# Minibinder design against a YgjP-like metallopeptidase domain

The target is a YgjP-like metallopeptidase domain-containing protein from a Bacillota bacterium. Its site comprises an N-terminal strand, the helices that follow it, a central loop and the C-terminal helix.

Target sequence: MDVFQIPLILVPEDRKTIQIKLVAGAGEGDCRIKFPAIWLKRKKYLVLMIDKVYWHLLAQYHTAELQSHTAELNRLYFKFNYNDVRYHRQFRRWGSCSSLRNINLSHRLIGSPRQLQDYVILHELAHLQHLNHGKEFWDLVATTGFIPKTIRKEIEIYGRDWQNSYYQWYHQILKSV

The starting minibinder has 70 residues, arranged as three strands followed by two helices.

Starting sequence: EDEEEEEEIEIESGGRRGVFRLRRRRYRDGRVEIVADVREEDAVALLYLLLSDDDESDDVKELFEEFLED

Structure prediction before any mutation:
């Protein structure tokens, strides 16, 4: 699913709430946003709100898929214990693993090529055993068959393309209000 | 026939809370509908939660700071 191609339909109304309705699946989708008409005088506030809620809804839509995907990779490779896995709105890291064994993937990975998701998931699962990026950590990652130097370059290219698409998407919304 | 379920989501960071309701509906053709309803007062709390996230984009943080200054 291309998260930047989902049509956004903005509907100013006489109301006190923002309603964001995402319908997705079967190779299509749209997002309808009903909001107080007075917010047209505060465009930056409106767009910030759309940005925050839109990515949250996408994370909720994909939560079960990520949890199932992580569980399958864990069964295939490591069989480590973890507490939770979710998408998190974060721009500076692709993934993280907390001391409480919570795994977060960047929201930028929603809709990414599967091999990028696989690598980030396995990288964070490996942190359940080795917190540092020492030899033991990289030996564990090597058992997955990924070549870190190669896949990290792919992730960097994807990240630049994602950021450019995000800026275009954000500014398109700002112009349409 | 379509299937429908509802859930309520609470988001908390740095001692602040935002609450909004999600409704999820599954259509027979495989599409999923997710609806978020956010009250205006909860919108401000959610924006504050964004600013408290140290991993937010610098561009987004700048826009928030402009919004918060009257």
């Amino acid at each position: 699913m291309d998260v930047f191609q989902i049509p956004l339909i903005l509907v100013p109304e006489d109301r006190k709430t923002i309603q964001i309705k995402l319908v997705a699946g079967a190779g299509e989708g749209d997002c309808r946003i009903k909001f107080p008409a007075i917010w047209l005088k505060r465009k930056k506030y409106l767009v910030l709100m759309i940005d925050k809620v839109y990515w949250h809804l996408l994370a909720q839509y994909h939560t079960a898929e990520l949890q199932s995907h992580t569980a399958e990779l864990n069964r295939l490779y490591f069989k480590f214990n973890y507490n939770d896995v979710r998408y998190h709105r974060q721009f500076r890291r692709w993934g993280s693993c907390s001391s409480l064994r919570n795994i977060n993937l960047s929201h930028r990975l929603i809709g990414s090529p599967r091999q990028l998701q696989d690598y980030v998931i396995l990288h964070e699962l490996a942190h359940l055993q080795h917190l540092n990026h020492g030899k033991e950590f990289w030996d564990l990652v090597a058992t997955t068959g990924f070549i870190p130097k190669t896949i990290r370059k792919e992730i960097e290219i994807y990240g630049r393309d994602w950021q450019n698409s995000y800026y275009q998407w954000y500014h398109q919304i700002l112009k349409s209000v | 026939e379509d299937e429908e379920e509802e859930e309520e989501i609470e988001i908390e960071s740095g001692g602040r809370r935002g609450v909004f309701r999600l409704r999820r509906r599954r259509y027979r053709d495989g599409r999923v509908e997710i609806v978020a309803d956010v009250r205006e007062e909860d919108a401000v709390a959610l924006l504050y939660l964004l600013l408290s996230d140290d991993d937010e984009s610098d561009d987004v943080k700048e826009l928030f700071e402009e919004f918060l200054e009257d």

All structures and binding outcomes here are computed predictions, with no experimental affinity data behind them. Each design is made from, and compared with, the parent sequence, meaning the best one so far. Mutations always refer to the binder.

## The third strand and the helices

Introducing G30L/V38Y is predicted to lower binding to the target. Both mutations add bulk to the third strand. Neither this design nor the starting sequence docks in a reliable orientation, so no contacts explain the loss.

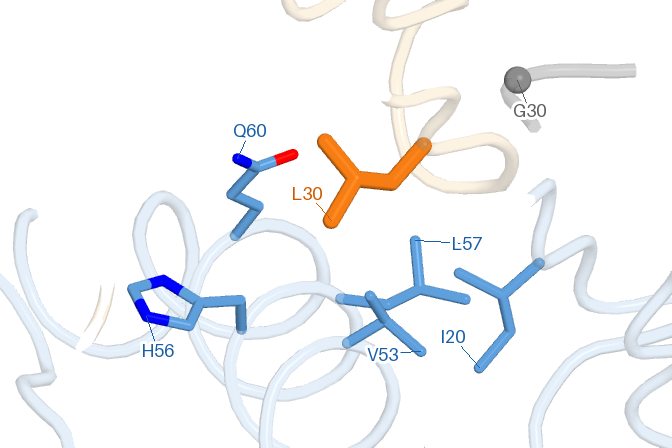
G30L near target I20, V53, H56, L57 and Q60, with the old binder laid onto the new pose; in close-ups, old side chains are gray, new ones orange and target residues blue. Only one of the repeated predictions is pictured each time, with dashes for its possible hydrogen bonds; the text follows the consensus of the predictions, so the two can differ.

Introduced into the parent sequence, A43L produces essentially no change in predicted binding. The larger hydrophobic side chain in the first helix does not settle the binder on the target.

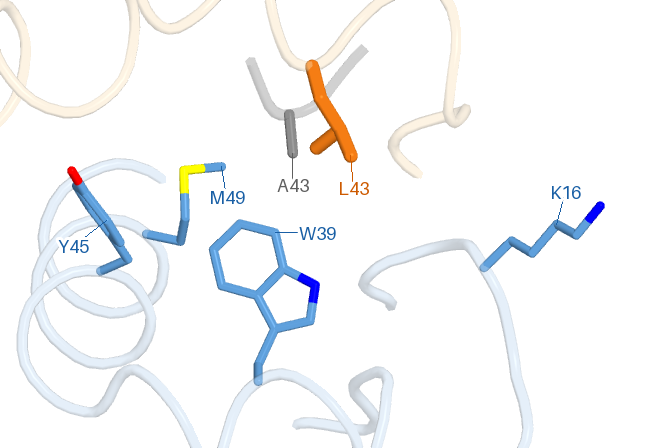
A43L with target K16, W39, Y45 and M49.

E40K leaves the binder weaker in the prediction. It reverses a charge in the first helix, which could matter near basic target residues, but the placement is too uncertain to identify a partner.

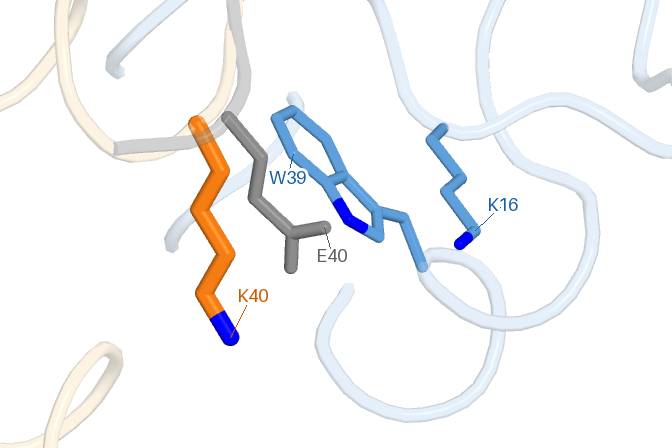
E40K with target K16 and W39.

Introducing D37F is expected to leave binding about where it was. An aromatic ring replaces an acid on the third strand, and the docking remains unresolved.

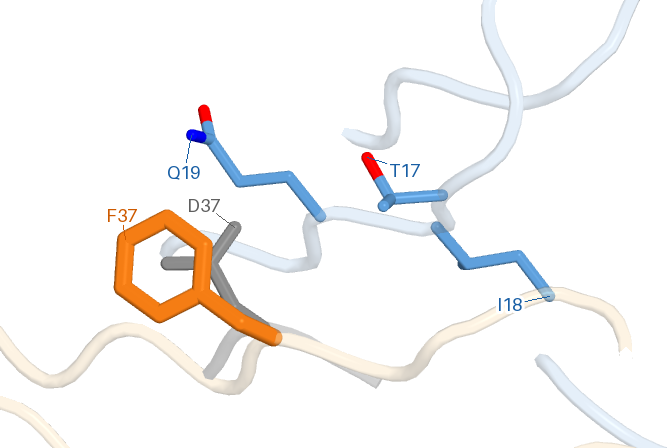
D37F with target T17, I18 and Q19.

In the parent sequence, L47V/V60Q produces no net change in modelled binding. Contacts can nevertheless be read in this design. Binder V47, in the first helix, rests on target L48 and M49, while binder Q60, in the second, only grazes target L48, D51, R89 and Y166. The pair is not kept.

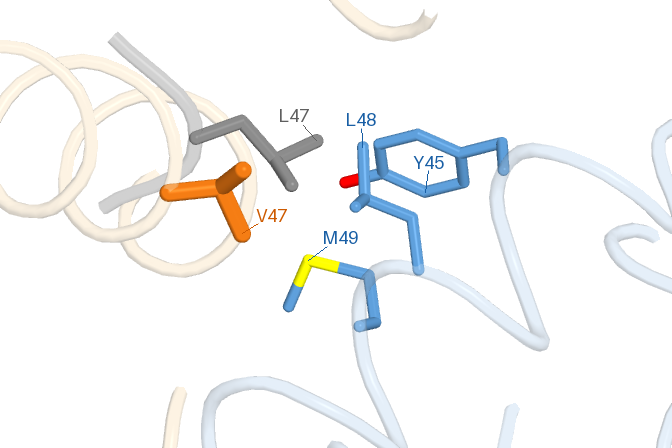
L47V with target Y45, L48 and M49.

## The sheet and neighboring positions

Y27W leaves the design an equally good binder by prediction. It enlarges an aromatic side chain on the second strand, with no dependable contacts before or after.

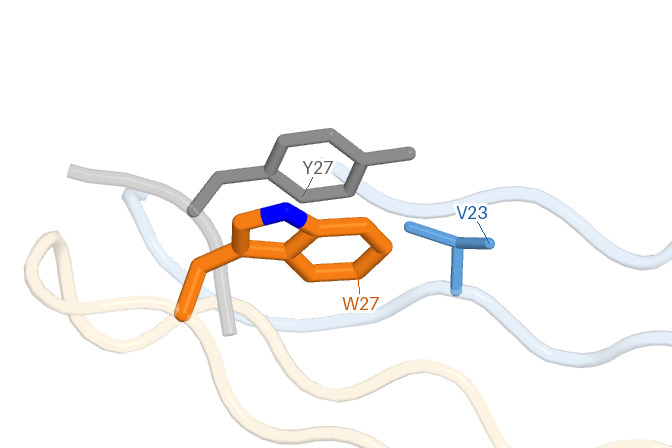
Y27W with target V23.

Introducing R31G/E69R is predicted to weaken binding. One mutation strips a side chain from the third strand, and the other reverses a charge in the second helix. Glycine generally destabilizes strands, but without a trustworthy complex the cause stays open.

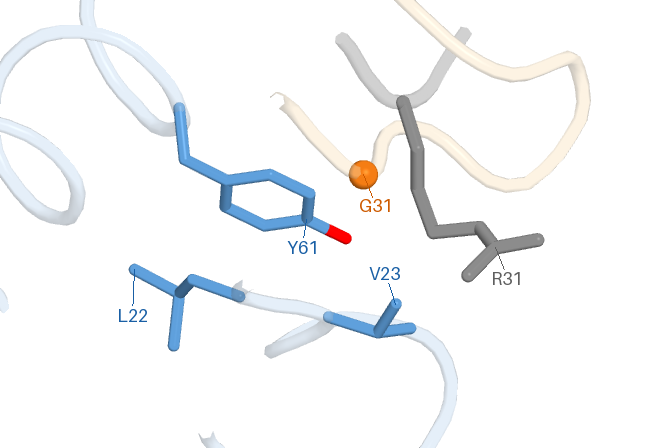
R31G with target L22, V23 and Y61, the old binder laid onto the new pose.

Placed in the parent sequence, L22M brings neither gain nor loss in computed binding. This second-strand position stays hydrophobic and becomes more flexible, and the binder still has no settled position.

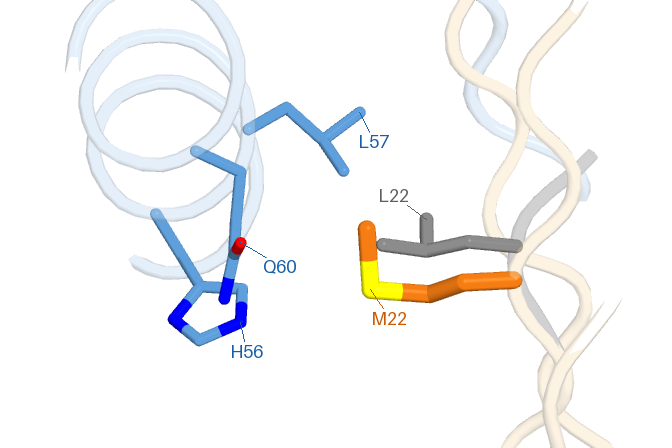
L22M with target H56, L57 and Q60.

L47I leaves predicted binding about as strong as before. Binder I47 lies against target W39, Y45 and M49, where the parent has no reliable contacts. That hydrophobic patch suits an aliphatic side chain, yet reaching it brings no clear advantage.

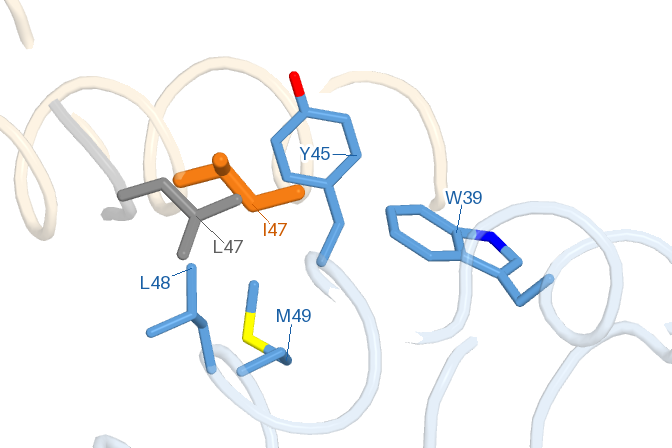
L47I with target W39, Y45, L48 and M49.

Introducing R31K/I34V is expected to reduce binding. Both are conservative changes that shrink side chains on the third strand. The model offers no credible interface to account for the drop, and the starting sequence remains the parent.

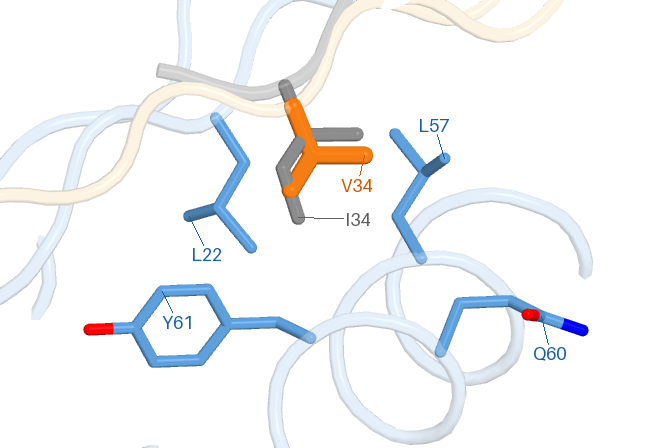
I34V with target L22, L57, Q60 and Y61.

Added to the parent sequence, F20I/D55G makes no appreciable difference to predicted binding. The second strand loses a ring and the loop between the helices loses an acid, while the docking stays uncertain.

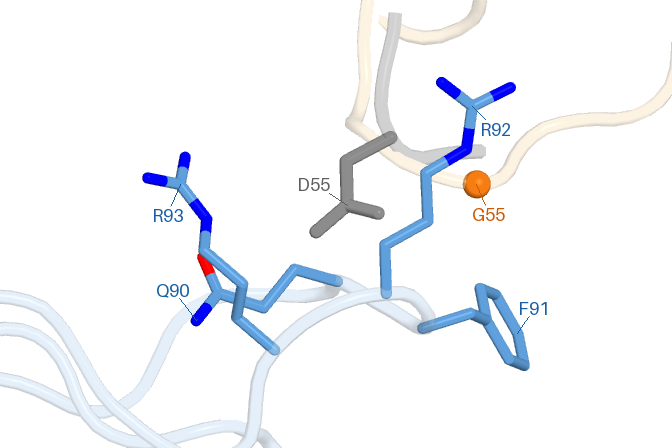
D55G with target Q90, F91, R92 and R93.

I9V/I34F makes for a stronger binder in the model. The previously unsettled binder now has a defined position, with its F34 on the third strand forming a backbone-to-backbone hydrogen bond to target L22 and packing against target L57, Q60 and Y61. Binder V9, on the first strand, makes no consistent contact.

The ring plausibly fills the space beside the target's helix and steadies the pairing of the two strands. That would fit the loss seen with the smaller valine, although neither mutation at position 34 is tested alone. I9V/I34F becomes the parent sequence.

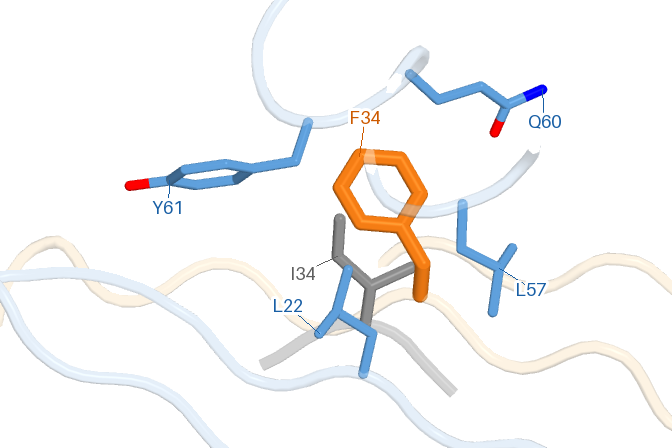
I34F with target L22, L57, Q60 and Y61.

## The helical face

Introducing V44L/L63F is predicted to raise binding. Binder position 44, in the first helix, has no lasting target contact as either valine or leucine. In the second helix, binder L63 touches only target Y170, whereas F63 reaches both Y167 and Y170. Binder F67 and L68 also gain contacts with target V47 and L48, respectively. In the loop, binder D55 loses contact with target Q90, and binder D58 loses its salt bridge to target R92.

Aromatic packing may seat the second helix more firmly, though a contribution from L44 within the binder cannot be excluded. Both mutations are carried forward.

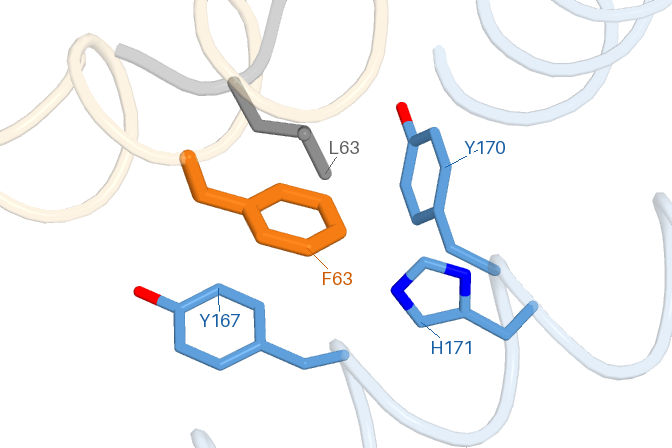
L63F with target Y167, Y170 and H171, the old binder laid onto the new pose.

Introduced into this parent sequence, F64Y produces a gain in predicted binding. Binder F64, in the second helix, already packs on target L48 and Y170. Tyrosine keeps those contacts, adds packing on target Y166 and forms hydrogen bonds to target D51, R89 and Y166. Binder L22 loses its contact with target Q60.

The only chemical difference is a hydroxyl, which can both donate and accept hydrogen bonds. It probably helps by satisfying polar groups at the edge of a hydrophobic patch. F64Y is retained.

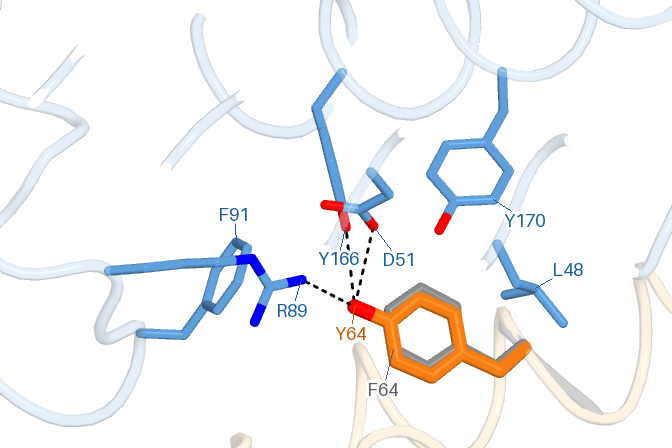
F64Y with target L48, D51, R89, F91, Y166 and Y170.

L47V, now on its own, leaves the binder stronger by prediction. Binder L47 packs on target W39, Y45, L48 and M49, and valine keeps all of these but W39. Elsewhere, binder I11, L22 and L46 pick up contacts with target H56, L57 and K52, respectively.

The shorter side chain may let the first helix and the sheet settle closer to the target. Since L47V/V60Q and L47I are neutral in the starting sequence, any benefit from a branched residue here probably depends on the rest of the interface. L47V joins the parent sequence.

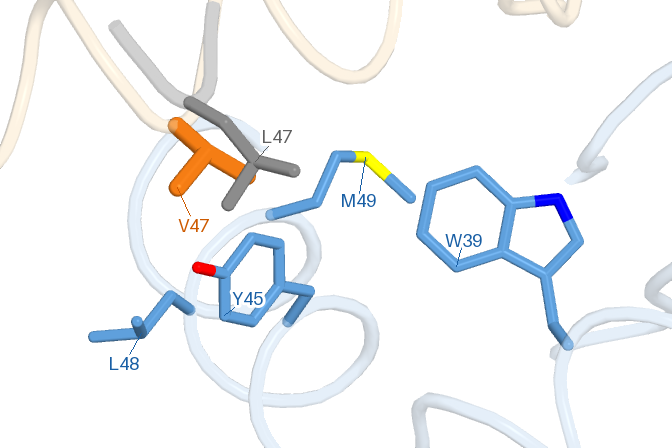
L47V with target W39, Y45, L48 and M49.

## The connecting loop and helix tips

Introducing D54E is predicted to leave binding intact. With either acid, this loop position forms a hydrogen bond to target R92 through backbone, which may explain why side-chain length matters little. Binder D53 loses its salt bridge to target K52, and binder D55 loses its backbone bonds to target F91 and R92, without an evident cost. The parent keeps D54.

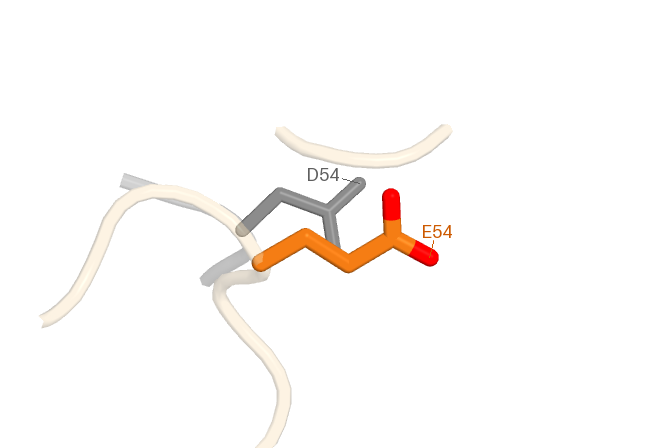
D54E, with no target residue near enough to be drawn.

In the parent sequence, E40P produces a large loss in predicted binding. Binder E40, at the start of the first helix, packs on target W39 and forms a salt bridge with target R42. Proline does neither and touches target K16 instead. Binder R31 also loses contact with target G25, and binder L46 and L49 with target K52.

E40K and E40P both remove the acid and both fare worse, suggesting that negative charge is useful here. Proline's rigid backbone may additionally shift the helix. E40 stays.

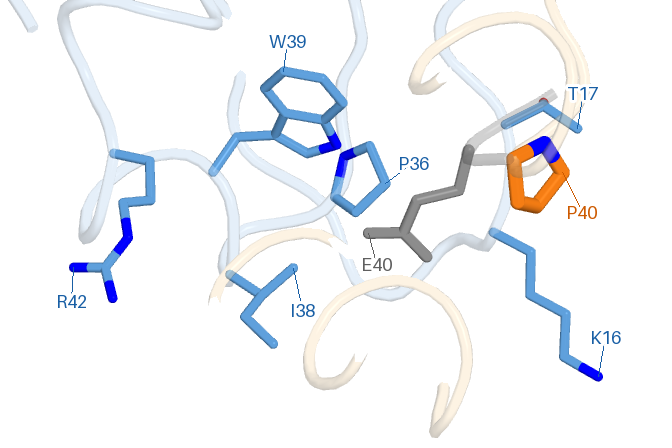
E40P with target K16, T17, P36, I38, W39 and R42.

S57T/F67V leaves the design a weaker binder in the model. In the loop, binder S57 only brushes target F91, R92 and Q163, while T57 packs against F91 and R92. Near the end of the second helix, binder F67 contacts target K44, V47, Y170, H171 and L174, with a backbone hydrogen bond to K44. Valine retains only Y170.

Binder F63 gains target H171, but binder L22, L46 and Y64 lose packing on target L57, K52 and Y166, respectively. Removing the ring that bridges two target helices is the likelier cause, although the mutations are not separated. The pair is dropped.

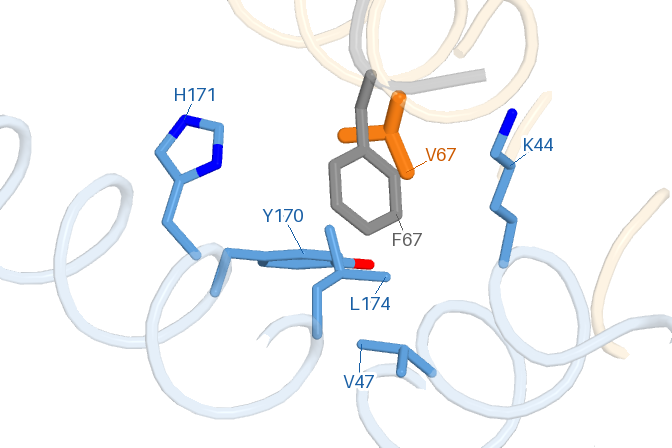
F67V with target K44, V47, Y170, H171 and L174.

## The whole interface

The best design carries I9V/I34F/V44L/L47V/L63F/F64Y. It has a confidently modelled interface and is predicted to bind far better than the starting sequence.

Final sequence: EDEEEEEEVEIESGGRRGVFRLRRRRYRDGRVEFVADVREEDALALVYLLLSDDDESDDVKEFYEEFLED

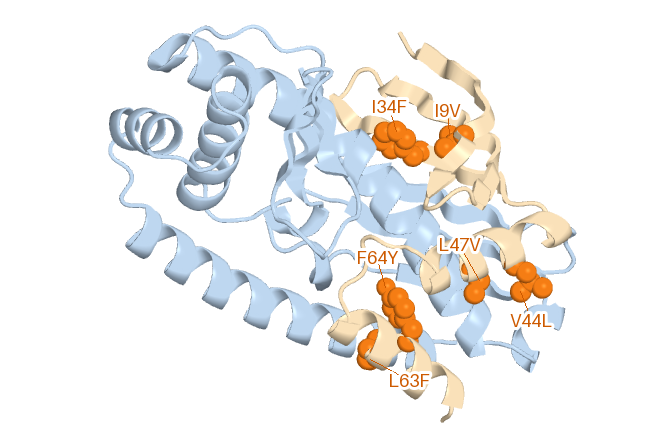
The final complex, with the target pale blue, the binder pale orange and side chains that differ from the start as orange spheres.

The predictions favor a binder that pairs a strand with the target's I18–A24 strand, using the backbone of binder positions 32, 34, 36 and 38. At binder position 34 they favor an aromatic ring against target L57, Q60 and Y61. In the first helix, they favor an acid at 40 facing target R42 and a compact hydrophobic residue at 47 against target Y45, L48 and M49.

In the second helix, the favored pattern is aromatic: phenylalanine at 63 against target Y167 and Y170, tyrosine at 64 with its hydroxyl toward target R89 and Y166, and phenylalanine at 67 between target V47 and the C-terminal helix. The binder's acidic loop lies along target R89–R92 and accepts either acid at 54.

The predictions argue most directly against lysine or proline at binder position 40. With less certainty, because the mutations come in pairs, they also disfavor shrinking positions 34 and 67 to valine, replacing R31, and adding bulk at 30 and 38 together.